The surface this nanobody covers on acyl-homoserine-lactone synthase takes in a helix near the enzyme's N terminus, parts of several strands and the loops around them. Every structure here is computed rather than measured, and each verdict on binding is a prediction drawn from the modelled interface.

Target sequence: MNIIAGFQNNFSEGLYTKFKSYRYRVFVEYLGWELNCPNNEETRIQFDKVDTAYVVAQDRESNIIGCARLLPTTQPYLLGEIFPQLLNGMPIPCSPEIWELSRFSAVDFSKPPSSSSQAVSSPISIAILQEAINFAREQGAKQLITTSPLGVERLLRAAGFRAHRAGPPMMIDGYSMFACLIDV

Starting nanobody: QVQLQESGGGLVQPGGSLRLSCAASGGTSDDYALSWVRQAPGEGREWVSSIGARSGKTFYADSVKGRFTIARDNVKNTLYLLMDSLKSDDTAVYYCAKLEVVSEFVIALHWGQGTQVTVSS

Predicted complex (target, then binder):
């Protein structure tokens, strides 16, 4: 397994193309998010800009098996623009020391079909998160912020990460969510 | 443990109809999408249709739009694909897939064993 974090120009054209196809498959084709995308070759997510960073995980055969997105909070980001209520009236983070983590996926489409469940691989998920933390640290960040359901901070702590609530849980579209901070 | 079991495949004439079913059980998230994906001989997997568990919104690939209908029976916890006006190009193994999501985290992709659909030439 190989994991790379960086901005778009830190990725070879071939790897970036595979990554865009993986993200489109997960979030558009399977999940139905952002269905107003006119181009099936990439996801048109409003936060994919020049200062957006990505984490990309590959297996030994160079298939994409996971990804994440990192956004500086000094520019518009998902929690600040779409879910500020999760901060419960606290100031919206806008700091070079805080980056947002989103669009996290650790699913491997390269495995043959089977009736057995494919559980989220904790090793793959942990490795992607650790690389996101390492990249953010290199950018001067002290924390990552993300939207999270209840219980994810417990899973993060069990894996050895330091996670905290940035606000109380709230129901959004019938789902209990909260803003979660992860120490870098 | 998520378990997905497809059924309803078979041999059908062009212009015919089939209904595929997927019995779904298990899972750790209430936020997920259910999808049909197909694989023709010698081809890669092609996404066919999805339905969101919370939203109920349905989505279709252009190649099947207007001919296929995805639906879910909440009481039986069963996903359906109603296929009308079948063509030889629809010949494939059809898989049910479940993508579990937690907030901005996609945590699992589960597959069924598949069911064969053959449209006679």
């Amino acid at each position: 397994m190989n994991i790379i974090a960086g901005f778009q120009n830190n990725f070879s054209e071939g790897l970036y193309t595979k990554f865009k196809s993986y993200r489109y498959r997960v979030f558009v084709e399977y999940l139905g998010w952002e269905l107003n995308c006119p181009n099936n070759e990439e996801t048109r997510i409003q936060f994919d800009k020049v200062d957006t960073a990505y984490v990309v995980a590959q297996d030994r055969e160079s298939n994409i098996i996971g990804c994440a997105r990192l956004l500086p909070t000094t520019q518009p980001y998902l929690l600040g623009e779409i879910f500020p209520q999760l901060l419960n009236g606290m100031p919206i983070p806008c700091s070079p020391e805080i980056w947002e983590l989103s669009r996290f996926s650790a699913v491997d489409f390269s495995k043959p079909p089977s009736s057995s469940s494919q559980a989220v691989s904790s090793p793959i998920s942990i490795a992607i998160l650790q690389e996101a933390i390492n990249f953010a640290r290199e950018q001067g960040a002290k924390q990552l912020i993300t939207t999270s359901p209840l219980g994810v901070e417990r899973l993060l702590r069990a894996a050895g990460f330091r996670a905290h609530r940035a606000g109380p849980p709230m129901m959004i579209d019938g789902y209990s969510m909260f803003a979660c901070l992860i120490d870098v | 443990q998520v378990q997905l079991q497809e059924s309803g495949g078979g041999l059908v004439q062009p212009g015919g109809s089939l209904r595929l079913s997927c019995a779904a059980s298990g899972g750790t998230s209430d936020d997920y999408a259910l999808s049909w994906v197909r694989q023709a001989p010698g081809e890669g997997r092609e996404w066919v249709s999805s339905i969101g568990a919370r939203s109920g919104k349905t989505f279709y690939a252009d190649s099947v739009k207007g001919r296929f209908t995805i639906a879910r029976d909440n009481v039986k916890n069963t996903l359906y694909l109603l296929m009308d006006s079948l063509k030889s190009d629809d010949t494939a193994v059809y898989y049910c897939a479940k993508l579990e999501v937690v907030s901005e985290f996609v945590i699992a992709l589960h597959w069924g064993q598949g069911t064969q659909v053959t449209v006679s030439s």

Numbering runs sequentially along each chain and follows no antibody scheme. Each candidate is one mutation of the running best, initially the starting nanobody, and is compared with it.

Problem: What does F105->M, in the binder's CDR3, do?

Solution: The modelled interaction gets weaker, and the mutation is dropped. The phenylalanine rests against target L101, F104 and T146. The methionine candidate cannot be placed reliably, so its contacts offer no explanation.

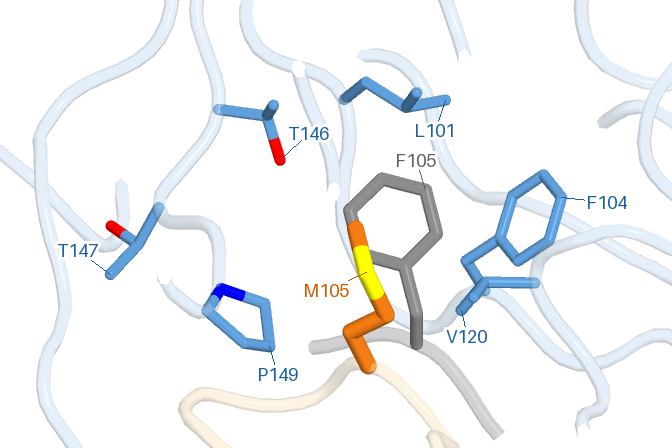
F105->M is shown with the old side chain gray, the new one orange and target residues, including L101, F104 and T146, blue. Here and below, any dashes link polar atoms that lie close in one sampled model; the text follows the consensus of the predictions, so the two can differ.

Problem: How does I107->W, also in CDR3, fare?

Solution: Predicted strength is about the same, so isoleucine stays. Both residues touch target V120. Tryptophan also reaches target V152, and the backbone hydrogen bond moves from V120 to A119. Elsewhere, contacts with target S116 appear while binder S35 loses its hydrogen bond to target Y30, so gains and losses may cancel.

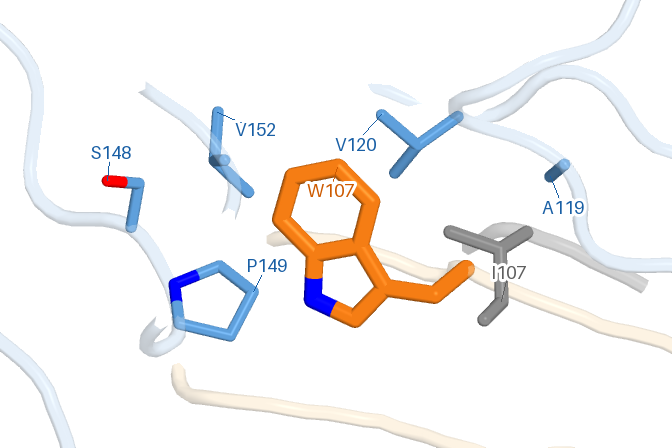
I107->W is shown beside target A119, V120 and V152.

Problem: What follows from F105->L in CDR3?

Solution: A weaker modelled interaction leaves the start as the running best. Leucine is hydrophobic but lacks the flat ring that meets target L101, F104 and T146. That may matter, though this candidate's pose is too uncertain to tell.

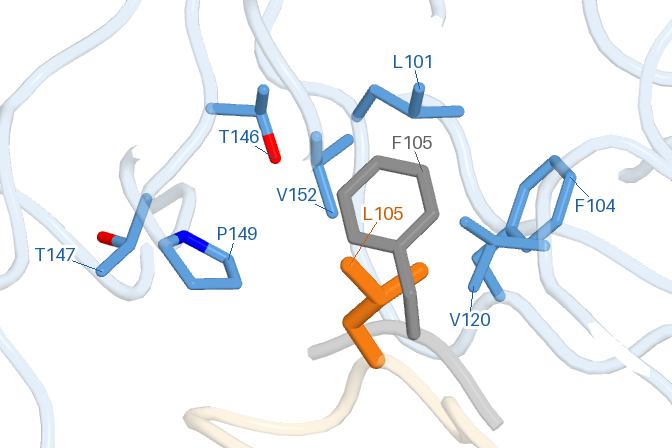
F105->L appears among target L101, F104 and T146.

Problem: How does the interface respond to V102->Y in CDR3?

Solution: The modelled interaction gets stronger, making this the running best. Valine touches only target P149, whereas tyrosine spans P149 and V152, probably covering more nonpolar surface. Binder D31 and R54 also gain hydrogen bonds to target Y175, while contacts around target Y30 rearrange.

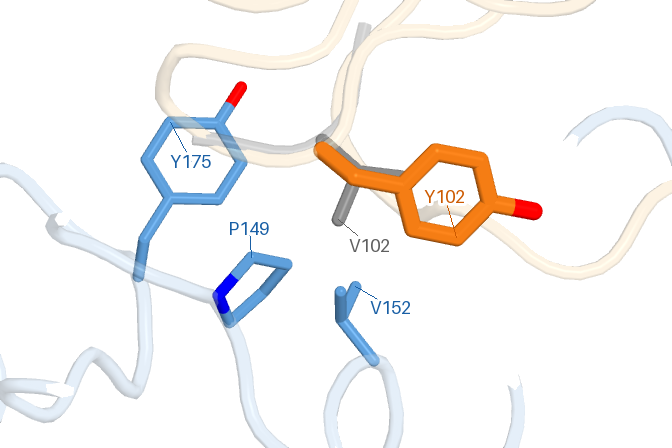
V102->Y is drawn with target P149, V152 and Y175.

Problem: With binder Y102 in place, what does F105->M do?

Solution: It weakens the modelled interaction and is set aside. Methionine keeps contact with target F104 but loses L101 and T146, and neighbouring binder S103 loses a hydrogen bond to the backbone of target T147. A flexible chain seems to fill this space less well than a ring.

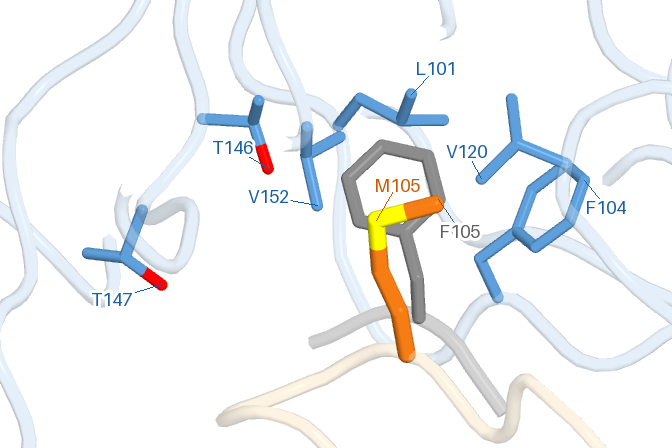
F105->M is seen against target L101, F104, T146 and T147.

Problem: What happens with S103->G in CDR3?

Solution: The modelled interaction becomes much stronger, and glycine is carried forward. Serine hydrogen-bonds to target T147 and lies against T147 and S148, while glycine only grazes target W33, T147, P149 and M177. These contacts do not explain the gain. Glycine may relieve crowding or allow a more favorable backbone shape.

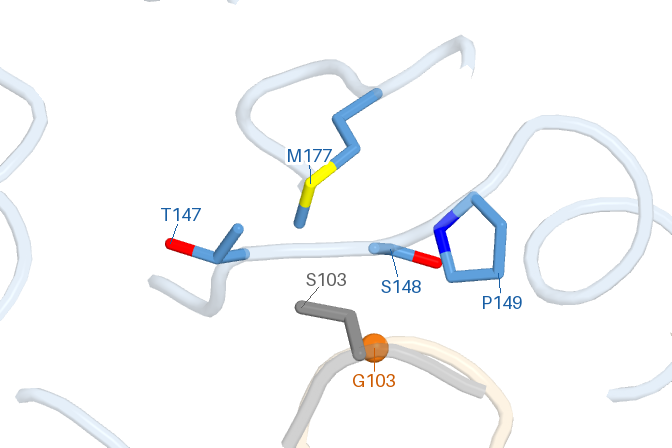
S103->G is shown near target T147, S148, P149 and M177.

Problem: Where does E104->Y, in CDR3, leave the design?

Solution: Its modelled interaction is far weaker, so glutamate remains. Glutamate forms a salt bridge with target R103 and a hydrogen bond to its backbone. Tyrosine loses both, and its new contacts, including target W33, P38, F83 and M177, apparently cannot make up for the missing charge pair.

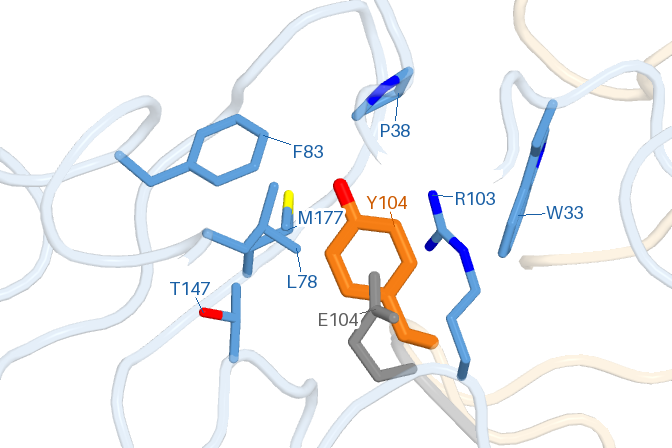
E104->Y appears with target W33, L78, F83 and R103.

Problem: What is the effect of G103->V in CDR3?

Solution: The modelled interaction weakens sharply, and the running best stands. Valine presses on target P149 and M177, which glycine only brushes, but binder S35 and S50 lose packing against target Y30, as does binder V106 against target L31. The branched side chain may nudge the nanobody out of position.

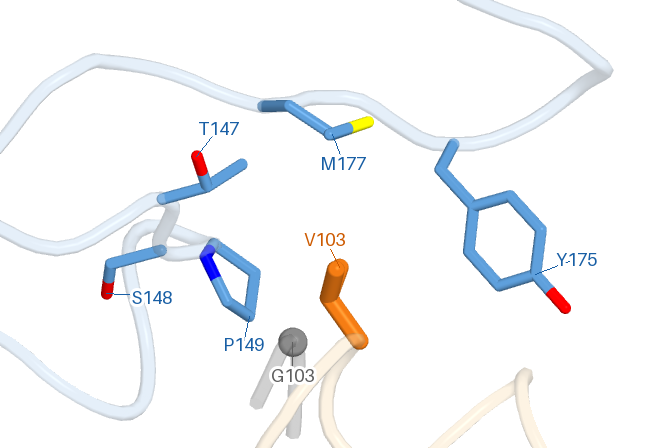
G103->V is drawn beside target T147, P149 and M177.

Problem: How does G103->L, at the same position, compare with the running best?

Solution: Leucine gives a much weaker modelled interaction and is discarded. It makes fuller contact than glycine with target T147 and M177, but binder V106 loses its backbone hydrogen bond to target A106, and binder I107 leaves target F104. Bulk here probably displaces the rest of the loop.

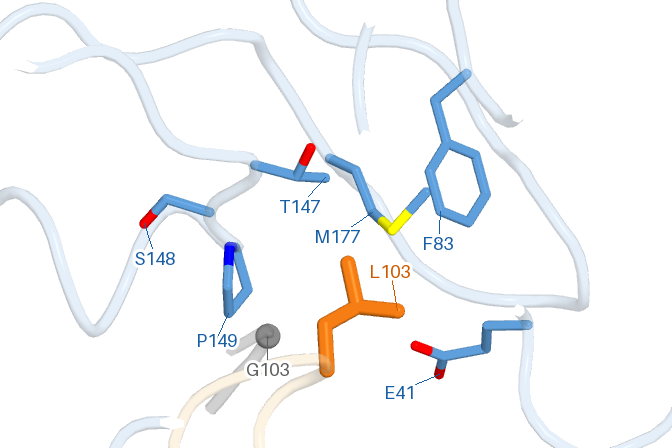
G103->L is shown among target T147, S148, P149 and M177.

Problem: What comes of I107->L in CDR3?

Solution: A stronger modelled interaction makes this the running best. Isoleucine touches target F104, S105, A106, A119 and V120, of which leucine keeps F104 and V120, while binder L99 gains target V107. The contacts alone do not account for the result, but moving the branch point away from the backbone may ease the fit.

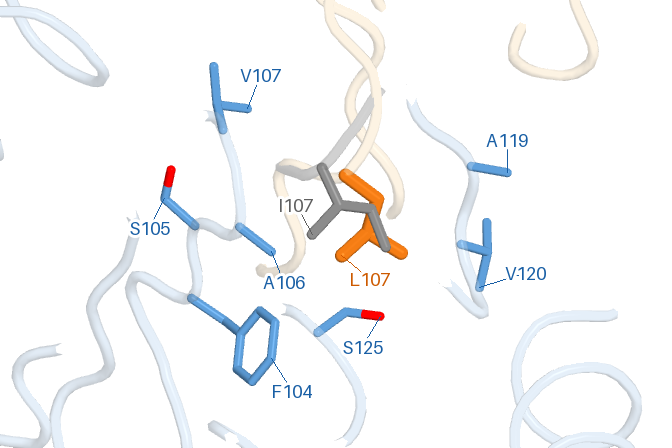
I107->L is seen with target F104, S105, A106, A119 and V120.

Problem: What does Y102->V, restoring the starting CDR3 residue, do now?

Solution: The modelled interaction gets weaker, so tyrosine is kept. Its ring here bridges target V120 and P149, whereas valine meets V152 and L155 instead. Binder R45 also loses a hydrogen bond to the backbone of target S110. The broad ring appears to suit this patch better.

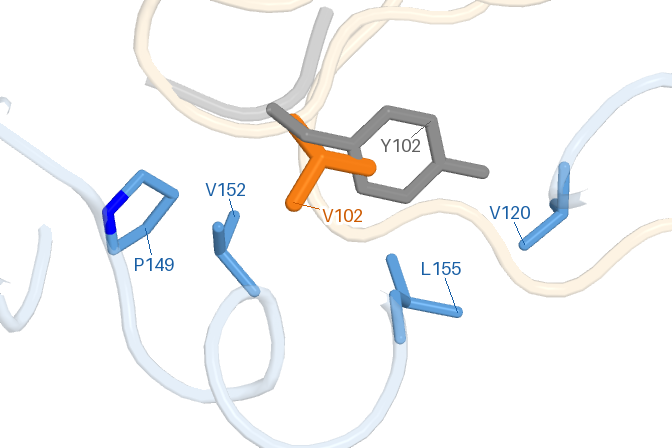
Y102->V appears beside target V120, P149, V152 and L155.

Problem: How does R54->Y, in CDR2, turn out?

Solution: This candidate has a weaker modelled interaction and is not retained. Both side chains lie against target Y175, and the bond from binder R45 to target S110 disappears. The local contacts give no clear cause, though arginine's charge or flexibility may help.

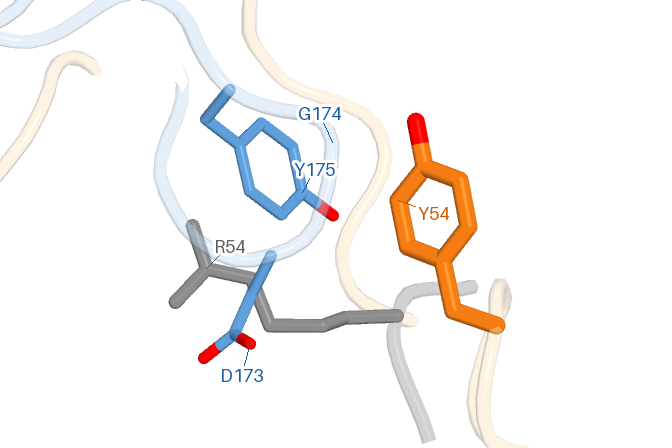
R54->Y is shown near target D173, G174 and Y175, with the old binder laid onto the new pose.

Problem: What results from E104->V in CDR3?

Solution: Valine weakens the modelled interaction, and glutamate stays. Contact with target S102 and backbone pairing with target F104 survive, and a backbone bond to target T147 forms. However, the contact with target L78 and both links to R103 vanish. As with tyrosine, losing the negative charge is a likely cause.

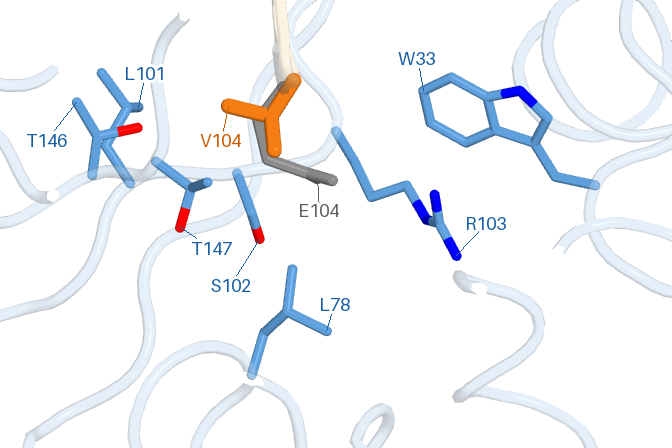
E104->V is drawn with target L78, S102, R103 and T147.

Problem: How does Y102->W in CDR3 perform?

Solution: The modelled interaction is essentially unchanged, so the running best keeps tyrosine. Tryptophan covers target V120 and P149 as tyrosine does and adds V152, while binder R45 loses its bond to target S110. Either aromatic side chain seems to serve.

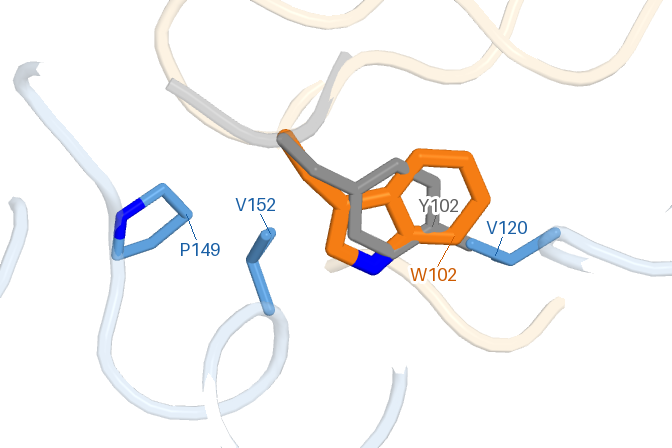
Y102->W is shown against target V120, P149 and V152.

Problem: What does V106->S do in CDR3?

Solution: The modelled interaction gets far weaker, and valine is retained. Valine nestles against target V26, F27 and S105, while its backbone hydrogen-bonds to target F104 and A106. Serine holds no lasting contact with the target, suggesting that the nonpolar side chain anchors this backbone pairing.

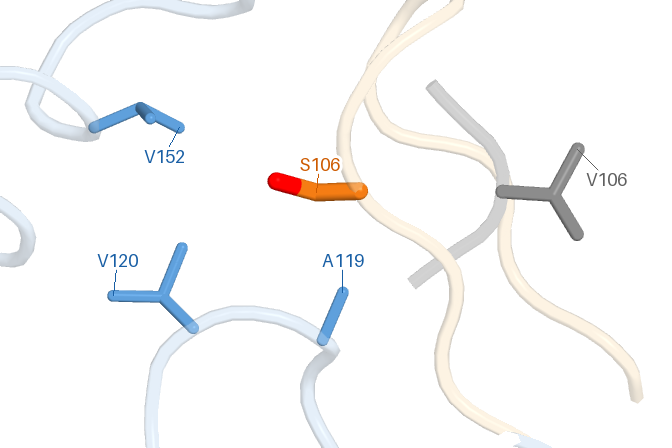
V106->S is shown with target A119, V120 and V152, with the old binder laid onto the new pose.

The best design overall carries V102->Y, S103->G and I107->L. Its modelled interaction is much stronger than that of the start, and its interface is predicted with confidence.

Final nanobody: QVQLQESGGGLVQPGGSLRLSCAASGGTSDDYALSWVRQAPGEGREWVSSIGARSGKTFYADSVKGRFTIARDNVKNTLYLLMDSLKSDDTAVYYCAKLEVYGEFVLALHWGQGTQVTVSS

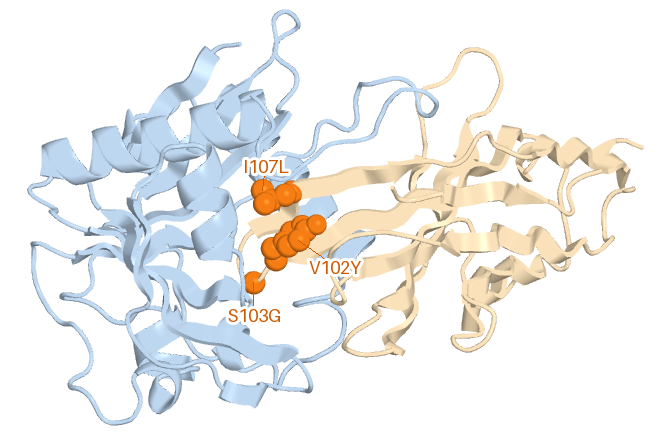
The whole final complex is shown with the target pale blue, the binder pale orange and side chains that differ from the start as orange spheres.

For this target, the predictions favor a CDR3 that pairs its backbone with target F104 and A106 and fits closely on either side. They prefer an aromatic residue at binder position 102, over target V120 and P149, and glycine at binder position 103. Binder E104 supplies a charge partner for target R103, binder F105 a ring against target L101, F104 and T146, and binder V106 a nonpolar anchor at target V26 and F27. Leucine is favored at binder position 107, and arginine over tyrosine at 54. Outside CDR3, the models also place the binder against target Y30, P113 and Y175.

The predictions disfavor bulk at binder position 103, removing the charge at 104, replacing the ring at 105 with methionine or leucine, and a small polar residue at 106. Extra contacts alone do not ensure stronger predicted binding.